The target is shikimate kinase.

Target sequence: MRAIYITGYMGAGKTTIGKALSKELGIDVIDTDQKIEEKQGRVIRDIFAKEGERSFRQYESEMLCSLPTKDVIITTGGGIVERIENREWMKENGTVVYLYCDPYVIADRLHEDITRPLFQKENVEAFVAKFEERRAFYEEAVIQIDTTNKSIQEVTEEILRRINS

Starting binder sequence: MKNMTKEELIAKISAGLDFMHLIGGELDKSEMYSFVSKVLEGYEDGEIVKEVKEKMFDKVEELFAEAEKAAEAKAAQ

Here is the predicted structure of the unmutated complex.
Amino acid sequence: MRAIYITGYMGAGKTTIGKALSKELGIDVIDTDQKIEEKQGRVIRDIFAKEGERSFRQYESEMLCSLPTKDVIITTGGGIVERIENREWMKENGTVVYLYCDPYVIADRLHEDITRPLFQKENVEAFVAKFEERRAFYEEAVIQIDTTNKSIQEVTEEILRRINS
Amino acid sequence: MKNMTKEELIAKISAGLDFMHLIGGELDKSEMYSFVSKVLEGYEDGEIVKEVKEKMFDKVEELFAEAEKAAEAKAAQ
């Protein structure tokens, strides 16, 4: 079985779905952010603090290309799709599964419980704008799953059907 | 953009991080560091940038630690 790459924006449930798939398929799951820390021997905080985001994105690409390409689920950071090298690697070496969740639905779930400073229109607009900047990159995935208002089980079963078809 | 006071920068970034924490459920640590870095890119005072970055990176670590505790508590479901 070729690698399964799980992509998606923050709030899409990538880690949870990756674990559920791992259980159903009997194969390991690797998280790219966690693996970067292991390979670098440093926490991501130190990379950003001392070298900046450009260096982090370089390490992210190098790590991605070093991971197994068979019998593994790889959960990715939300920004991994920004570099074309990463998108091309994943498409060539496995099946890319994009977990879409409507960013406005995500924001609305918390609207009524939030203190006034946290729930500013500017924060919601910035969150959605970042998603829209990446949308086309996420949508290069061969499998796109709308997770909005679906259970973990429903999403997992849909992925399994699509991978086996 | 470059004319925010240190206190205004801290407030803006802190509110953004709290928002990301509340809506994310599953935190993406690299995205939170990226957010902090992006807000600070246009700011010219290197000493203020360094101080604010360190403080906001500490906040990211605190939020991630809180999220891990919450996830462990929910694993009983």

Nothing here is measured: every structure and every effect on binding is a computed prediction.

The binder's Ser30, in helix 2, hydrogen-bonds to target Asp33 and rests against Phe56. Is there any binding penalty from S30F?

Prediction: Yes, a large one. The model finds no convincing placement for the binder. A phenyl ring cannot keep the hydroxyl's hydrogen bond and probably does not fit. The starting sequence remains the working design.

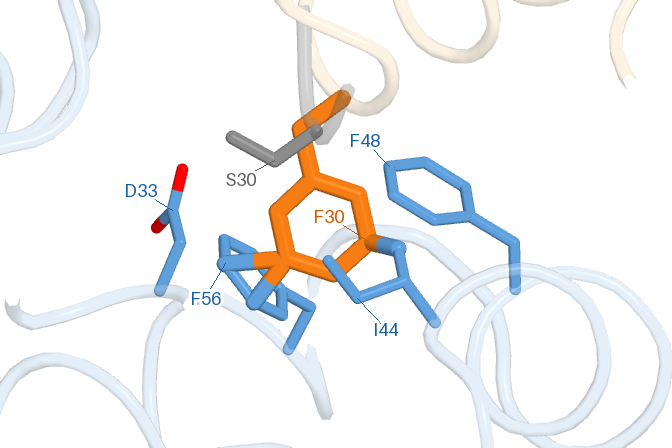
S30F among target Asp33, Ile44, Phe48 and Phe56, with the old side chain gray, the new one orange and the target's residues blue. The close-ups each come from a single predicted structure, whose polar contacts are dashed; only those that persist from model to model count as bonds in the text.

The binder's Lys12, in helix 1, has no lasting contact with the target. True or false: K12Y would outperform the working design in binding.

Prediction: True, and K12Y is carried forward. Tyr12 only grazes target Glu122. Elsewhere, binder Glu31 gains packing against target Met10, while binder Glu41 nears the like-charged target Glu53. These shifts do not clearly explain the gain.

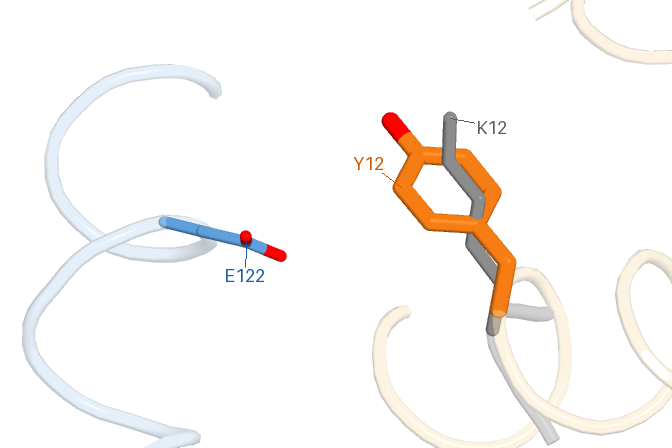
K12Y beside target Glu122.

In binder helix 1, Ala15 makes a backbone hydrogen bond to target Asn123, and Ile23 packs against target Ile106, Leu110 and Phe127. How does A15W+I23M affect the thermodynamic favourability of binding?

Prediction: It is essentially unaffected, and neither substitution is kept. Trp15 lies against target Leu118, Phe119 and Asn123 and bonds to the Leu118 backbone. Met23 trades target Leu110 for Tyr9. Binder Phe19 and Glu31 lose some packing, so gains and losses may cancel.

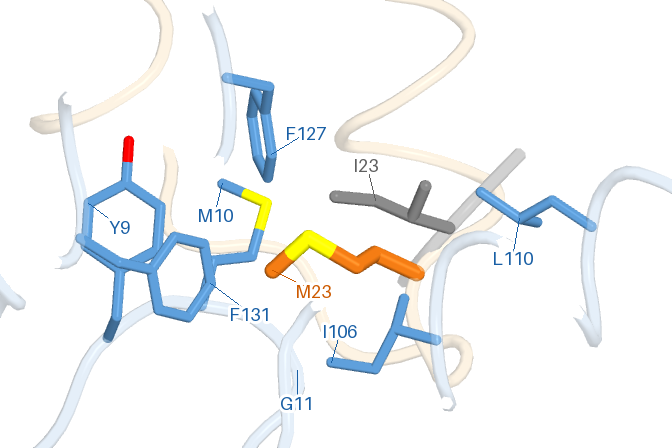
I23M with target Tyr9, Ile106, Leu110 and Phe127.

The binder's Ile23 sits against that same hydrophobic patch. Can I order I23V without worrying about losing binding?

Prediction: Yes, binding should hold steady, though the working design retains Ile23. Valine still reaches target Ile106, Leu110 and Phe127, suggesting some latitude in the size of the nonpolar side chain here.

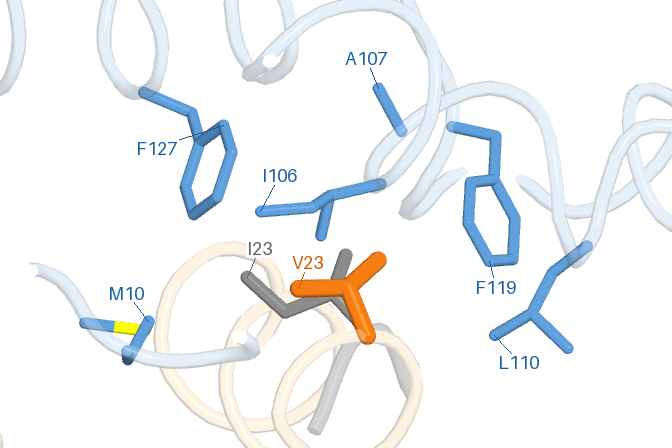
I23V facing target Ile106, Leu110 and Phe127.

The binder's Lys38, in helix 2, forms a salt bridge with target Glu53, and its Phe57, in helix 3, covers target Arg45, Phe48 and Ala49. Does K38F+F57L sacrifice binding strength?

Prediction: Yes, a great deal, and the pair is dropped. Phe38 loses the salt bridge and merely brushes target Lys130 and Glu133, while Leu57 no longer reaches Phe48. An uncharged ring in charged surroundings is a plausible cause, but this design cannot separate the substitutions.

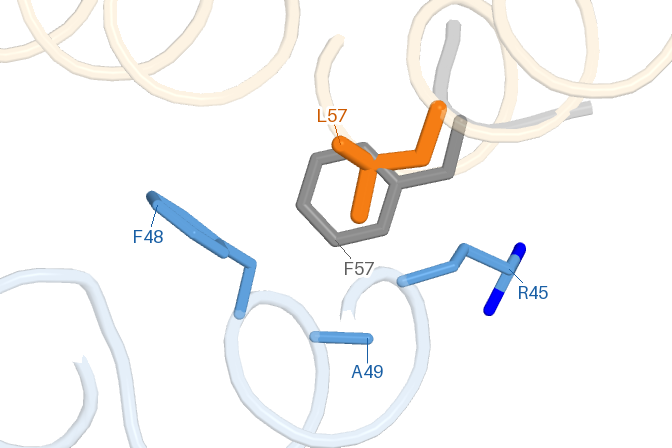
F57L next to target Arg45, Phe48 and Ala49.

In binder helix 1, Gly16 skims target Asn123 and Asp18 has no stable partner. Would G16Q+D18W bind less well than the working design?

Prediction: Yes, less well, so it is set aside. Gln16 lightly touches target Asn123 and Ala126, and Trp18 leans on Leu118. The added contacts do not explain the decline.

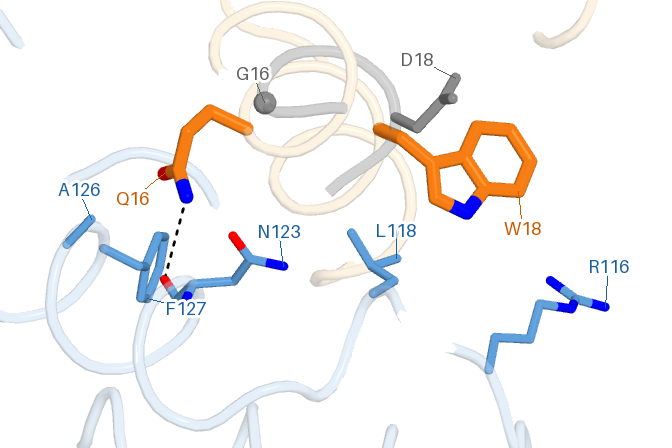
G16Q+D18W near target Leu118, Asn123 and Ala126.

The binder's Phe57 spans target Arg45, Phe48 and Ala49. Is there any binding penalty from F57A alone?

Prediction: None to speak of, and no bonus either, so Phe57 stays. Alanine touches only target Arg45. The ring appears dispensable, which points toward K38F in the earlier K38F+F57L loss, although leucine itself is not tested alone.

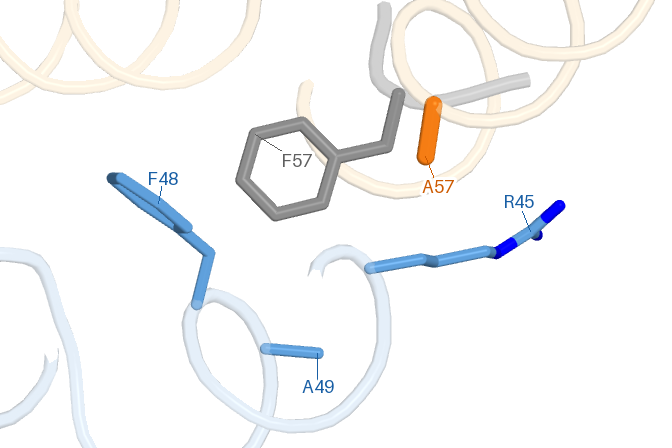
F57A alongside target Arg45, Phe48 and Ala49.

The binder's Phe19, in helix 1, packs against target Leu110, Asn123, Val124 and Phe127. Its loop residue Glu26 nestles against target Gly13, Thr15 and Thr16, hydrogen-bonding to the backbone of Lys14, Thr15 and Thr16 and to the Thr16 side chain. True or false: F19A+E26K would outperform the working design.

Prediction: False, it would underperform, and it is discarded. Ala19 contacts only target Phe119, and Lys26 keeps just the bond to Thr16. Backbone NH groups suit a carboxylate rather than an amine, but the missing aromatic packing could equally be responsible.

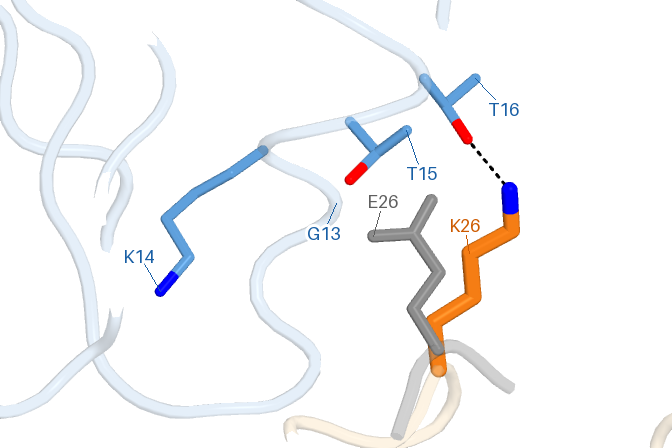
E26K at target Gly13, Lys14, Thr15 and Thr16.

The binder's Glu26 holds the backbone of target Lys14 to Thr16, and its Lys38 pairs with target Glu53. How does E26Q+K38R affect the thermodynamic favourability of binding?

Prediction: It hardly moves, and the working design stands. Gln26 gives up the backbone bonds but touches target Thr15 and bonds to Thr16. Arg38 bridges target Glu53 and Glu82, while approaching the positive Arg57, Lys130 and Arg134. Either the charge at position 26 is not essential or the arginine compensates.

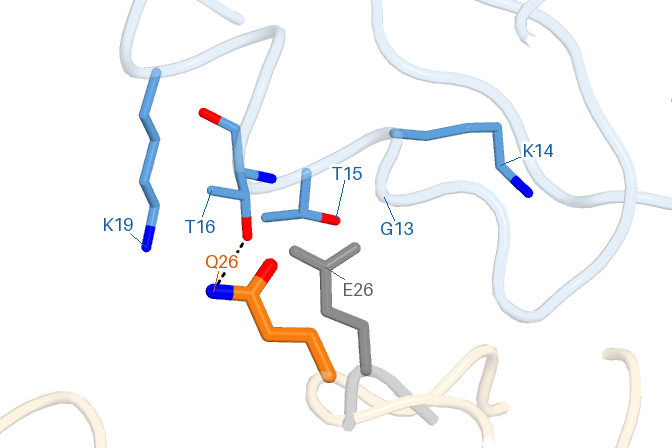
E26Q by target Gly13, Lys14, Thr15 and Thr16.

The binder's Ser30 lies against target Phe56, bonded to Asp33. Can I order S30K without worrying about losing binding?

Prediction: No, binding likely drops sharply, and serine stays. No reliable complex emerges, even though lysine could in principle pair with target Asp33. Since phenylalanine fares similarly, lack of room is the likely common cause.

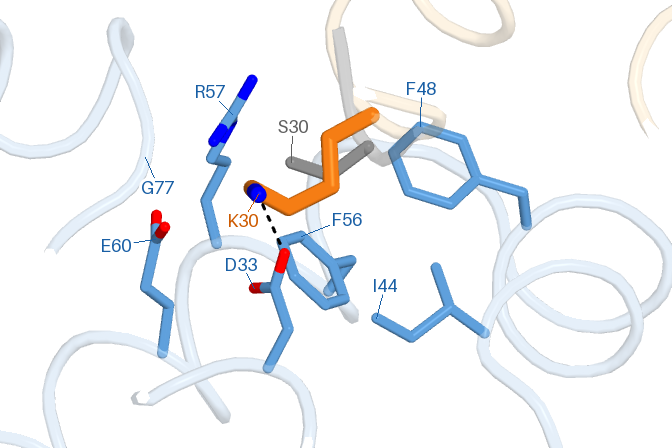
S30K amid target Asp33, Phe48, Phe56 and Arg57.

The binder's loop residue Leu27 has no consistent contact, its Ser34 in helix 2 hydrogen-bonds to target Glu53, and its Phe57 covers target Arg45, Phe48 and Ala49. Does L27Y+S34D+F57R sacrifice binding strength?

Prediction: Yes, severely, and none is kept. The binder has no dependable modelled position. Asp34 would face the negative target Glu53, and binder Arg57 the positive target Arg45, so repulsion is plausible, though no single substitution can be blamed.

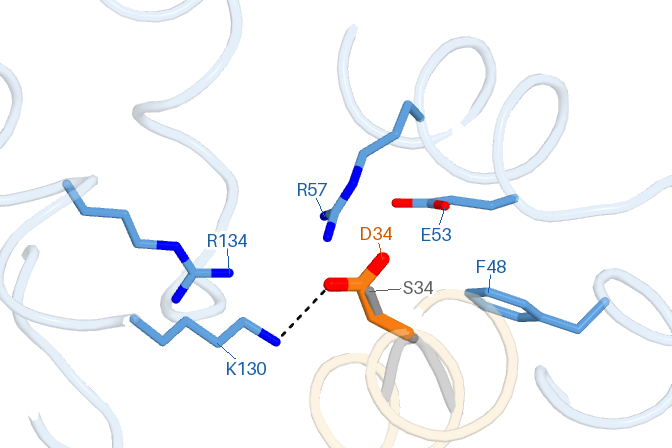
S34D near target Phe48, Glu53 and Arg57.

The binder's Gly16 makes only glancing contact with target Asn123. Would G16S bind less well than the working design?

Prediction: No, about as well, and it is not adopted. Ser16 hydrogen-bonds to target Asn123, but binder Phe19 stops packing against that residue, perhaps offsetting the new bond.

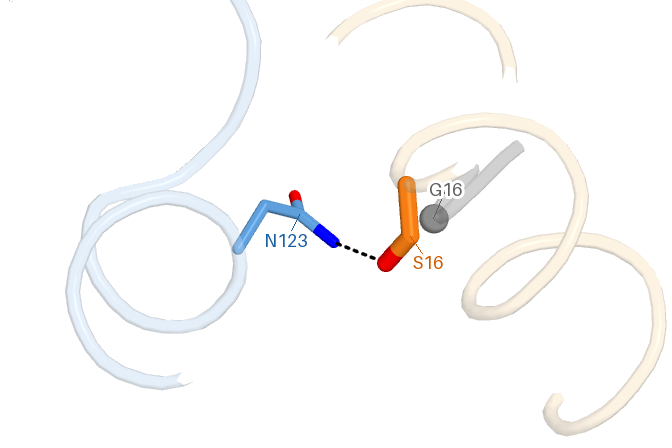
G16S beside target Asn123.

The binder's Ser37, in helix 2, just reaches target Phe48 and Glu53. Is there any binding penalty from S37M?

Prediction: None, and no real bonus, so Ser37 remains. Methionine settles against target Phe48. This position seems to have space for a longer side chain without rewarding it.

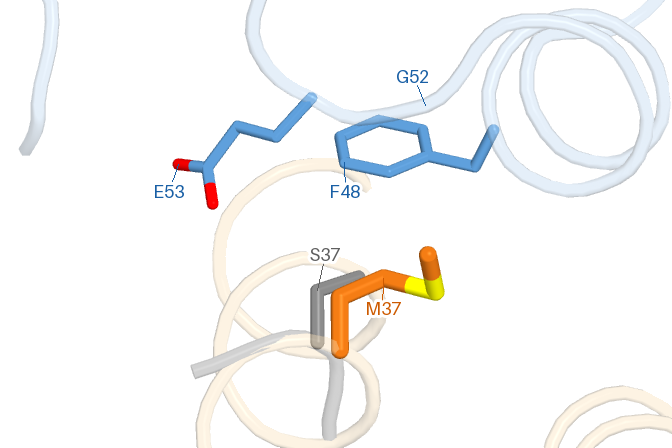
S37M with target Phe48, Gly52 and Glu53.

The binder's Tyr33, in helix 2, rests on target Ile44, Arg45 and Phe48. True or false: Y33W would outperform the working design.

Prediction: False, it would underperform badly, and tyrosine is retained. The model cannot dock the variant with confidence. Tryptophan is also aromatic, but its wider double ring probably overfills a close-fitting site.

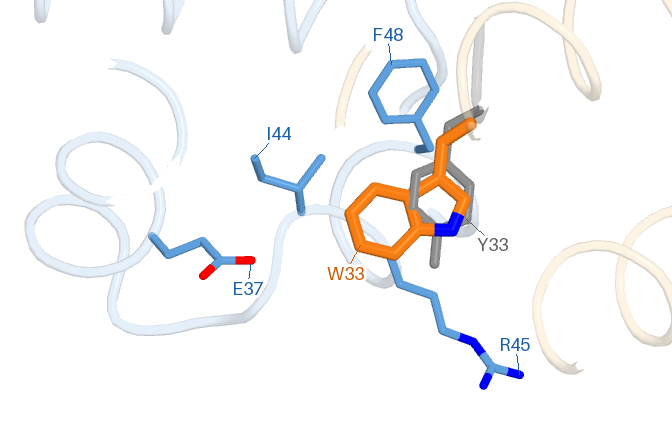
Y33W among target Glu37, Ile44, Arg45 and Phe48.

The binder's Glu26 tucks against target Gly13 to Thr16. How does E26D affect the thermodynamic favourability of binding?

Prediction: It is about the same, and Glu26 stays. Aspartate loses the backbone bond to target Lys14 but keeps the bonds to Thr15 and Thr16. The shorter acid apparently reaches far enough.

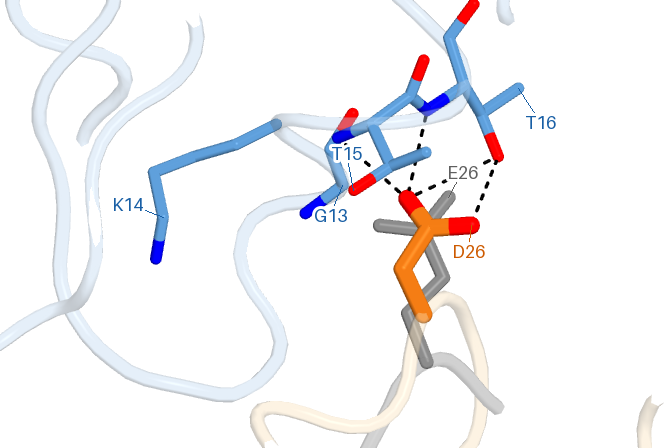
E26D against target Gly13, Lys14, Thr15 and Thr16.

The binder's Gly24, in helix 1, and Lys55, in helix 3, make no persistent target contact, while its Glu61, also in helix 3, grazes target Arg45. Can I order G24A+K55L+E61D without worrying about losing binding?

Prediction: Yes, binding should improve, and all three join the working design. Ala24 packs against target Met10, Asp61 forms a salt bridge with target Arg45, and Leu55 makes no regular contact. The new interactions may help, as may alanine's preference for helices, but their shares are unknown.

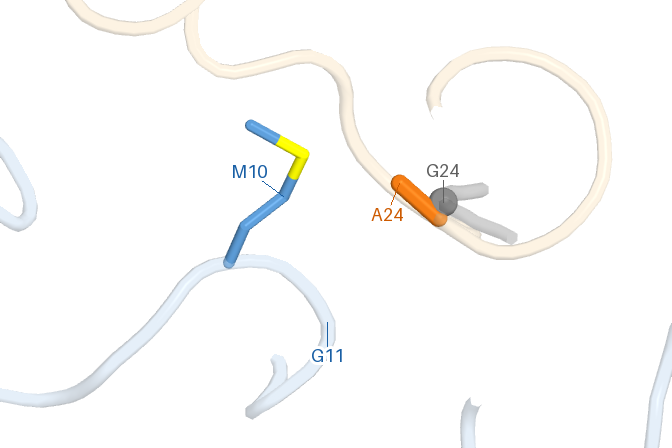
G24A next to target Met10 and Gly11.

The binder's Glu31, in helix 2, forms salt bridges with target Arg57 and Arg134, bonds to the Gly79 backbone and touches Met10 and Gly78. Binder Phe57 lies over target Arg45, Phe48 and Ala49. Does E31L+F57R sacrifice binding strength?

Prediction: Yes, heavily, and both are dropped. No trustworthy bound arrangement appears. Leucine would leave the target's arginines without their acidic partner. However, F57R also occurs in the earlier L27Y+S34D+F57R loss and may contribute to both.

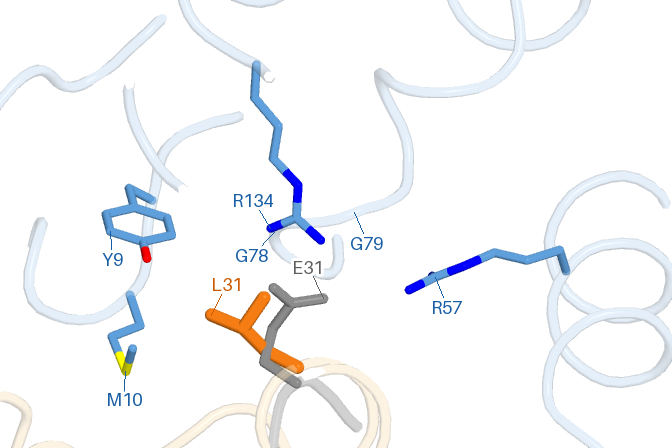
E31L near target Met10, Arg57, Gly79 and Arg134.

The binder's Ala15 now packs against target Phe119, and its Phe64, in helix 3, has no sustained target contact. Would A15S+F64L bind less well than the working design?

Prediction: No, it would bind better, and both are kept. Ser15 hydrogen-bonds to target Asn123, while binder Glu26 loses its packing against target Thr16. Leu64 remains out of steady contact. The new bond may help, or leucine may act through the binder's own fold.

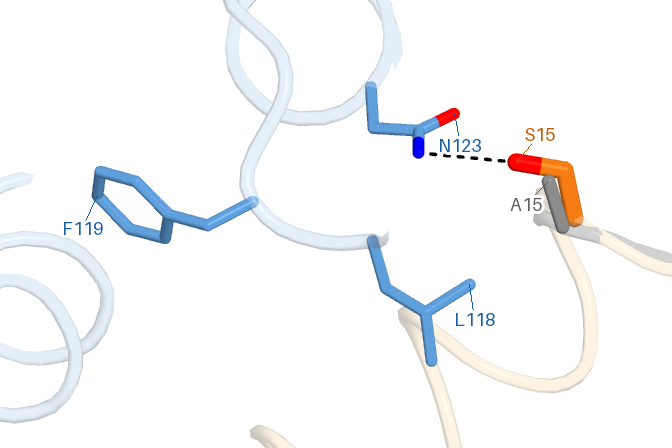
A15S with target Leu118, Phe119 and Asn123.

The best design overall is K12Y+A15S+G24A+K55L+E61D+F64L, which has a confidently modelled interface and is predicted to bind far better than the starting sequence.

Final binder sequence: MKNMTKEELIAYISSGLDFMHLIAGELDKSEMYSFVSKVLEGYEDGEIVKEVKELMFDKVDELLAEAEKAAEAKAAQ

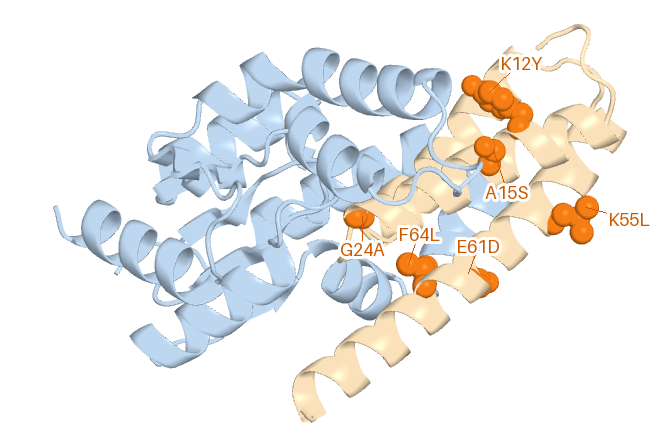
The final complex, with the target pale blue, the binder pale orange and side chains that differ from the start as orange spheres.

For this target, the predictions favor preserving the core of binder helix 2: a small Ser30 by target Asp33 and Phe56, and Tyr33 against target Ile44, Arg45 and Phe48. On evidence from combined substitutions, they also favor an acidic Glu31 facing target Arg57 and Arg134, with Ser34 and a positive residue at 38 facing target Glu53.

In binder helix 1, they favor nonpolar side chains at 19 and 23 against the target's Leu110 and Phe127 patch. Binder position 26 accepts either acid beside target Thr15 and Thr16, and glutamine when accompanied by K38R. Tyr12 helps by itself, while the small Ser15 and Ala24, and Asp61 opposite target Arg45, belong to favorable combinations.

The predictions argue against bulk at binder position 30 and tryptophan at 33. They also caution against combinations that remove the binder's salt bridges or bring like charges together, and against assuming that more contact means higher predicted affinity.